Side-chain requirements of a minibinder against lachrymatory factor synthase

The target is lachrymatory factor synthase from Poaceae, possibly a single domain of it: MEKQEQEQEQEQWQGAAEARLPSTPAAAAWPHIADFFALHRYLPGIDVCKPVDGSDEVRPGCVRYCASLAPGTEEEVATWAREELVELDAGHRRLAYAVVGSNMGFGRYVASMAILPLGEESPEVDAGGKGEGCRLVWAFECEPVPGWTRDGLLGYLDGGVRSIAARIEEAAIPPGPVGGGAVAA

The starting design is a helical minibinder of 71 residues: SKKEVEFLIQMMRKNAKKVEDKEVQEKLERLIDEFEENVDDKEKSKELLEELQDIFGKQGIMILQMYEYLQ

In silico complex, binder last:
Amino acid sequence: MEKQEQEQEQEQWQGAAEARLPSTPAAAAWPHIADFFALHRYLPGIDVCKPVDGSDEVRPGCVRYCASLAPGTEEEVATWAREELVELDAGHRRLAYAVVGSNMGFGRYVASMAILPLGEESPEVDAGGKGEGCRLVWAFECEPVPGWTRDGLLGYLDGGVRSIAARIEEAAIPPGPVGGGAVAA
Amino acid sequence: SKKEVEFLIQMMRKNAKKVEDKEVQEKLERLIDEFEENVDDKEKSKELLEELQDIFGKQGIMILQMYEYLQ
């Protein structure tokens, strides 16, 4: 009975943060999340996000380079990470990625982002309402990150998911009802 | 060290400029100024940095050097 399993000594952090997009249907929100190489448009602390290889095709196995530049320069990098897309499931509006390189001391770090319907967790919400909004969940599992606390990482994810949600909602707001007047030749 | 603290201050100022909410940006800049003025007071500078970390985090901004300083 006393077998190998006597040790589960594996310090591991995990958590998730969530934000609502009350005005953006899930189908409209998902393309922004699926645009794997555009993260810097949604997170203020990321200055650079681009494919590592020459291809900008988003599929499992592709790697994005994310970086924050040093102050006073457009070329000197302060921090960077390479993140590999390991799962892309458009049917469930979910993706998962793993850190495969960084200058920040990451060990194992995997994360996911998903767009979920509103109302699955609210009692009494009519199924008809789910097409009027969604929620974004950003989850992670990792070995402890040097120089960080678990609560610090959770705080970053909470602020980040709110920023991403707000930016998606800004982008999804249609032009006003006078759309014909705004159309140029 | 002192060079590391100077780099942290510069990173914080750079990232504060990225905050779209003017009131939050101004609060961050004021707190950064206070941190710089109080770097030699360990207790006060640590309290200021904890507040800065919370505000930056709520804006989706991560500044790695803060966590190292708070160690």

Binder helix 1 lies against target P44, D47 and A70–P71, and binder E20 pairs with target R167. Binder I61, M62, L64 and Y67 meet a largely nonpolar surface including target P44, M104, W148 and Y156. All structures and outcomes here are computed, and real binding may differ. Each mutant alters the binder and is compared with the reference, the best design up to that point.

1. M11->I and E20->D replace a methionine resting on target P71 and A78 and the glutamate paired with target R167. The mutant ranks far worse and has no reliable placement. Branching at 11 or shorter reach at 20 could be responsible.

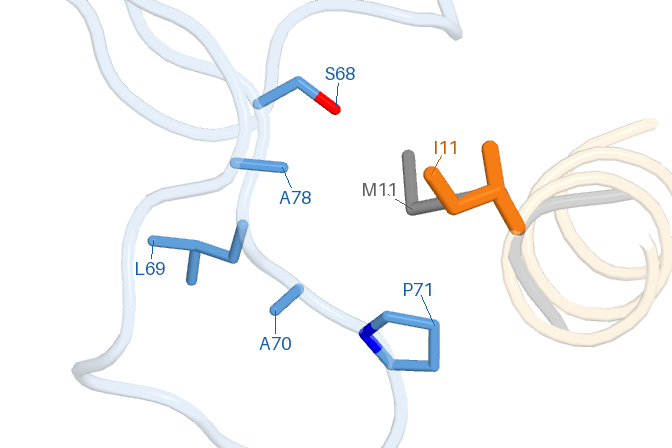
M11->I near target P71 and A78, overlaid on the earlier pose, with the old side chain gray, the new one orange and the target blue. Only one of the repeated predictions is pictured each time, with dashes for its possible hydrogen bonds; a bond that most other predictions lack is treated as absent in the text.

2. N15->M and G57->N alter residues that only graze the target, at G45 and around G155–G160 respectively. Predicted binding is improved, and this becomes the reference. M15 rests on target G45, while N57 lies against target G155 and Y156 and hydrogen-bonds to the G152 backbone. Filling the space over these glycines probably outweighs the contacts lost from binder K14 to target P71 and from K18 to the P44 backbone.

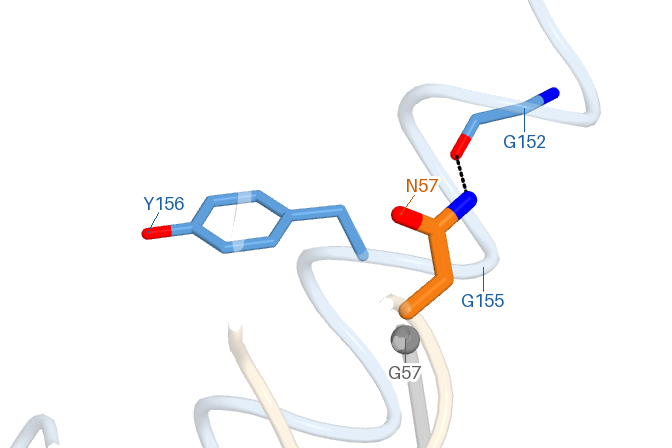
G57->N beside target G152, G155 and Y156.

3. I61->N and Y67->W change the residues covering target P44–G45 and G147–W148 respectively. The pair is predicted to impair binding severely, leaving the pose uncertain. Asparagine may be too polar for the proline surface, or tryptophan too bulky.

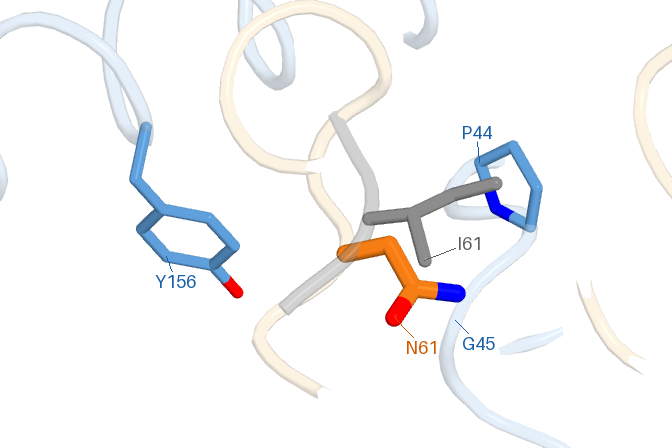
I61->N with target P44, G45 and Y156.

4. G60->A adds a methyl group where the binder skims target L43–G45, Y156, G159 and G160, while Y67->V shortens the contact with target G147 and W148. The mutant is far inferior by the score, with no dependable pose. There may be no room for a side chain at 60.

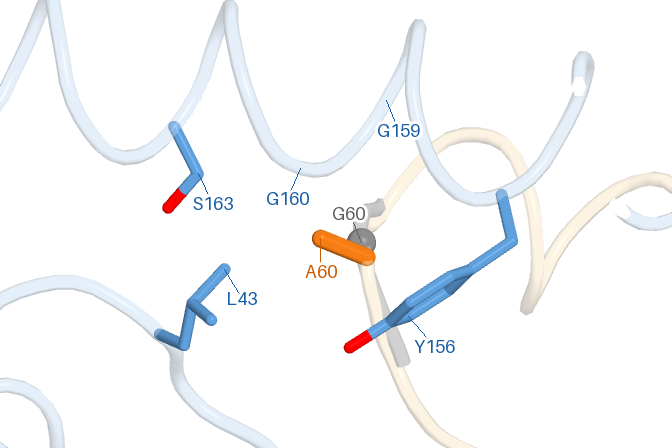
G60->A near target L43, Y156 and G160, overlaid on the earlier pose.

5. I61->L reshapes the side chain on target P44 and G45, and Y67->F removes the hydroxyl from the ring on target G147 and W148. Predicted binding is greatly reduced. L61 keeps P44 but loses G45, and F67 has no stable contact. Binder K18 regains its hydrogen bond to the P44 backbone, apparently too little compensation.

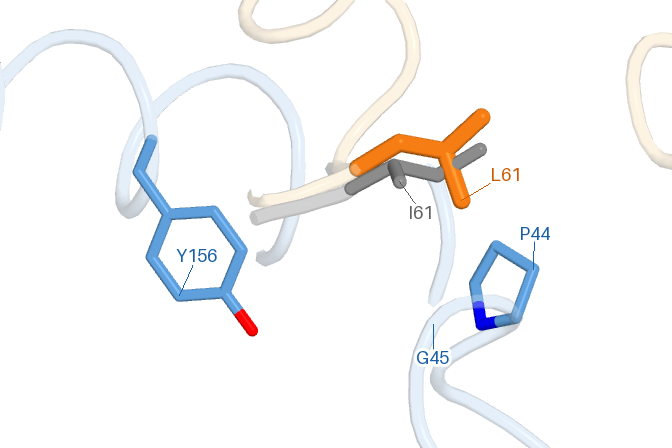
I61->L beside target P44, G45 and Y156.

6. K58->S shortens a lysine that brushes target G159, and L64->E puts a charge in place of a leucine on target T79 and M104. The mutant is superior by the score and becomes the reference. S58 remains marginal, whereas E64 keeps both contacts and hydrogen-bonds to target W148. That bond is a plausible source of the gain, although removing the lysine may contribute.

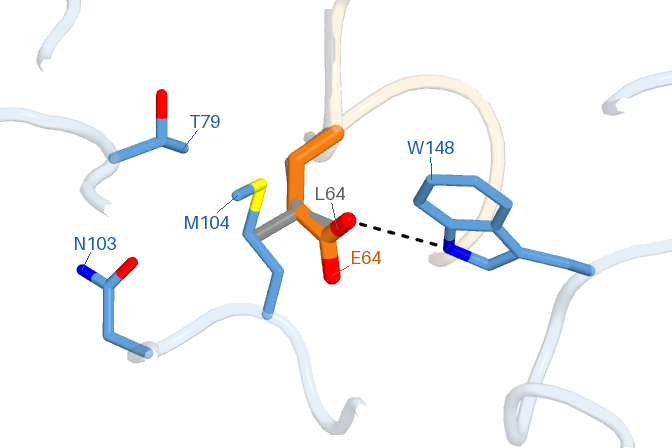
L64->E among target T79, M104 and W148.

7. E20->L and I61->L alter the partners of target R167 and P44–G45. This combination ranks much worse. L20 cannot form the salt bridge and L61 again loses G45, losses that seem to outweigh a new hydrogen bond from the binder Q59 backbone to target S163.

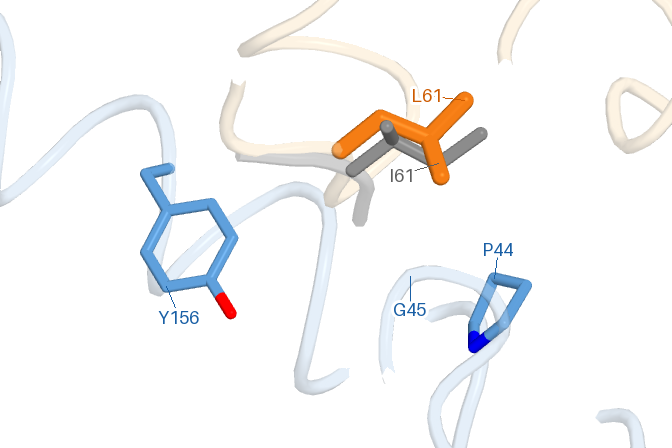
I61->L with target P44, G45 and Y156.

8. E20->P and I61->P put prolines at the same loop contacts, with target R167 and P44–G45. Predicted binding is sharply reduced, and the binder's position is unresolved. Besides removing these side chains, proline may distort either loop.

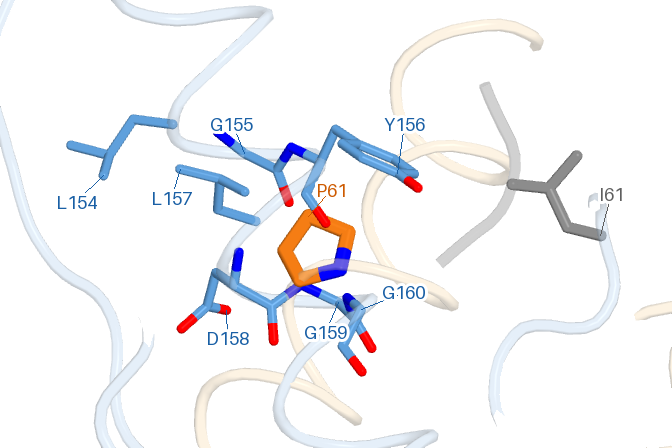
I61->P near target L154–G160, overlaid on the earlier pose.

9. E20->K reverses the charge between target R167 and E170, and S58->D adds an acid by target G159. Predicted binding is essentially unchanged, so the reference stays. K20 pairs with E170 but sits near R167. D58 forms a salt bridge and a backbone hydrogen bond with target R162 but approaches target D158. At each site, attraction and repulsion may cancel.

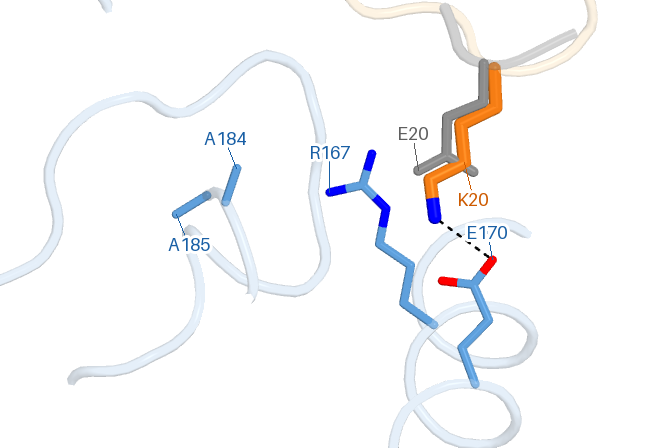
E20->K beside target R167 and E170.

10. M11->L changes the contact with target P71, and N57->D charges the residue bonded to the target G152 backbone. The mutant ranks far worse, without a trustworthy pose. Aspartate lacks asparagine's hydrogen-bond donor, though a branched residue at 11 is again suspect.

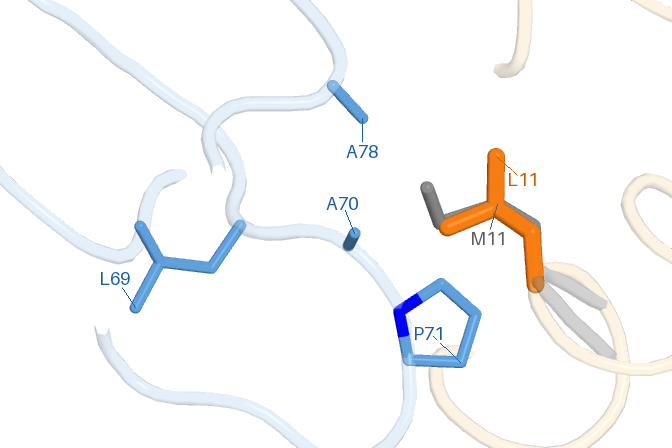
M11->L near target P71 and A78, overlaid on the earlier pose.

11. G60->T enlarges the glycine near target L43 and G160, and Y67->T replaces the ring on target W148. Together they are predicted to impair binding heavily, and no credible placement emerges. As with alanine, crowding at 60 is a possible cause.

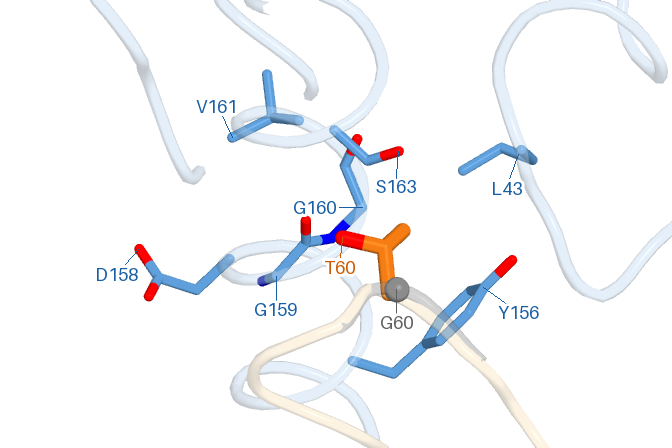
G60->T near target L43, Y156 and G160, overlaid on the earlier pose.

12. I61->L and M62->Y alter neighbors that cover target P44–G45 and W148 with Y156. The result is far inferior by the score, its pose doubtful. Every mutant with L61 has fared badly, and a rigid ring at 62 may also fit poorly against the target's aromatics.

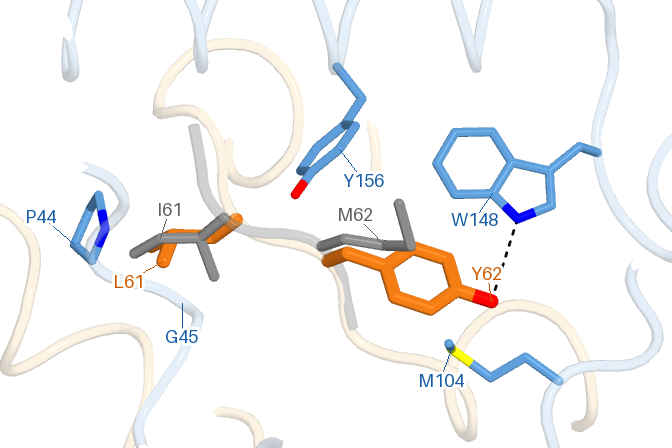
M62->Y and I61->L with target P44, G45, W148 and Y156.

13. N57->L removes the amide bonded to target G152, and S58->D again replaces the serine by target G159. The mutant ranks about level and is not retained. L57 contacts target G152 and Y156, D58 pairs with target R162, and binder Y67 regains target G147. These contacts may offset the lost hydrogen bond.

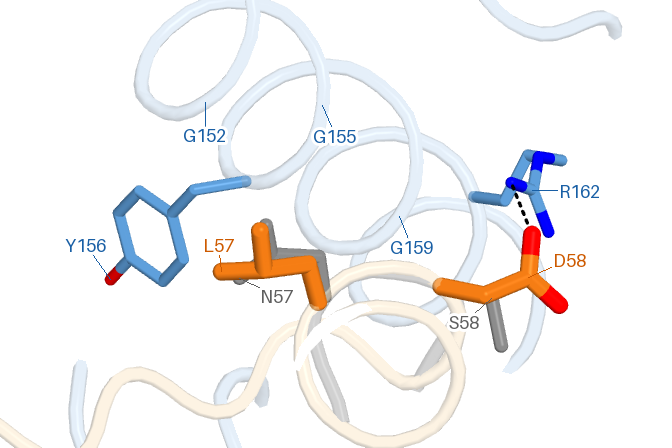
N57->L and S58->D near target G152, Y156 and R162.

14. E64->Y replaces the glutamate touching target T79, M104 and W148, while Y67->V shrinks the other residue on W148. Predicted binding is about the same, leaving the reference in place. Y64 keeps T79 and M104 without the hydrogen bond, and V67 contacts target G147 and W148. Valine's tolerance here points toward G60->A as the problem in mutant 4, although the backgrounds differ.

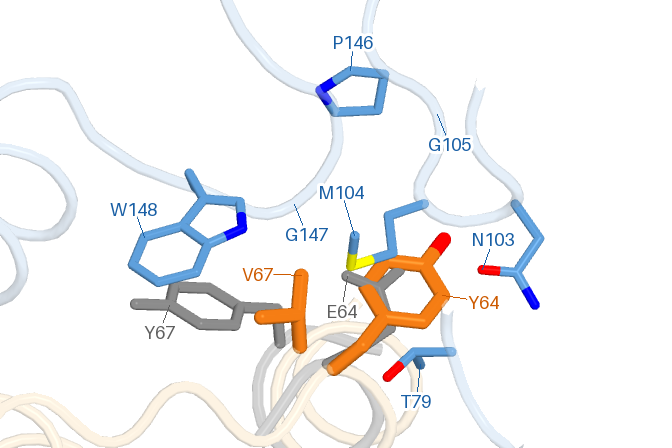
E64->Y and Y67->V with target T79, M104, G147 and W148.

15. N57->M and M62->L change residues flanking target Y156, which also reach target G152 and W148 respectively. The mutant ranks worse. M57 touches G152 and Y156 without a hydrogen bond, and L62 keeps methionine's partners. Since mutant 13 tolerates losing that bond, a poorer fit at 62 is possible, but the contacts do not settle it.

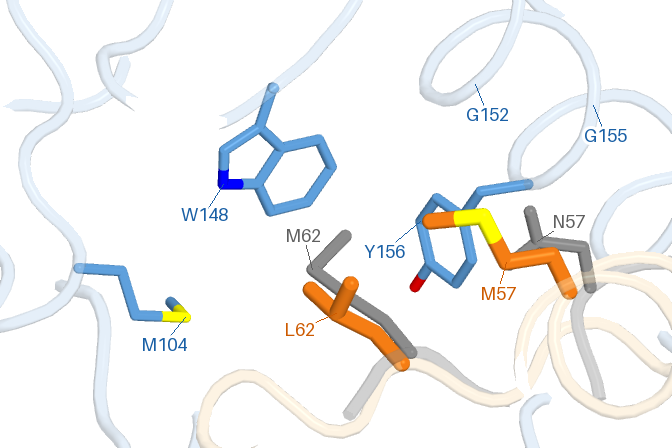
N57->M and M62->L around target W148, G152 and Y156.

16. K18->Y removes a lysine that lies on target P44 and pairs with D47, and M62->R introduces charge against target W148 and Y156. Predicted binding is drastically reduced, with no convincing pose. Losing the salt bridge or burying the arginine could each explain this.

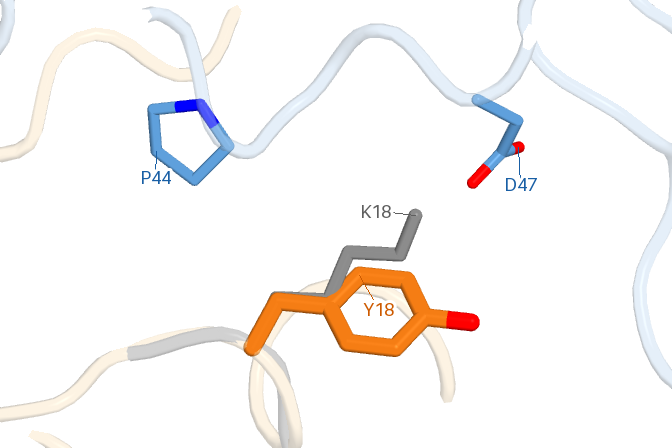
K18->Y near target P44 and D47, overlaid on the earlier pose.

17. Q10->E alters a residue on target P71, and D21->E lengthens one with no persistent target contact. Predicted binding is virtually unchanged, and neither change is kept. E10 still rests on P71, and E21 remains free, suggesting that this contact does not require an amide at 10.

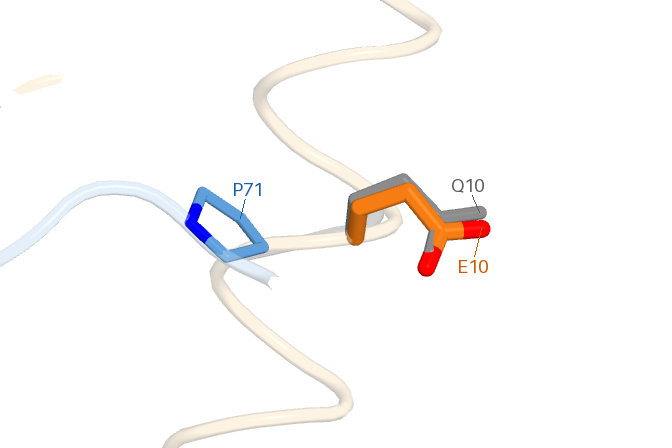
Q10->E beside target P71.

The best design is mutant 6, which carries N15->M, G57->N, K58->S and L64->E and ranks far better than the start, with a confidently predicted interface: SKKEVEFLIQMMRKMAKKVEDKEVQEKLERLIDEFEENVDDKEKSKELLEELQDIFNSQGIMIEQMYEYLQ

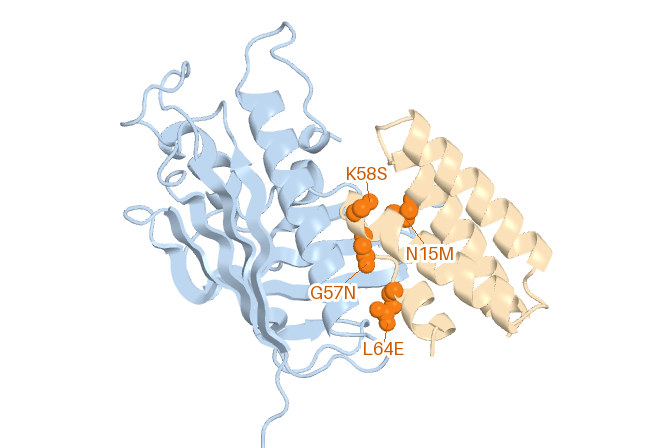
The final complex, with the target pale blue, the binder pale orange and side chains differing from the start as orange spheres.

Because the changes come in pairs, individual preferences remain inferences. On binder helix 1, the predictions favor F7 and an unbranched M11 against target P71, methionine at 15 over target G45, and lysines at 14 and 18 to pair with target D47. Further along, they favor a side chain at 57 against target Y156, with asparagine adding a backbone hydrogen bond, followed by glycine at 60, isoleucine at 61 over target P44–G45, and methionine at 62 against target W148 and Y156. Glutamate at 64 suits target T79, M104 and W148, with tyrosine at 67 alongside, although Y64 with V67 does about as well. Positions 10, 21 and 58 appear more forgiving, and 20 seems to accept a long side chain of either charge. The predictions disfavor any side chain at 60, replacement of I61 or M62, branching at 11, and probably aspartate at 57 or loss of the lysine at 18.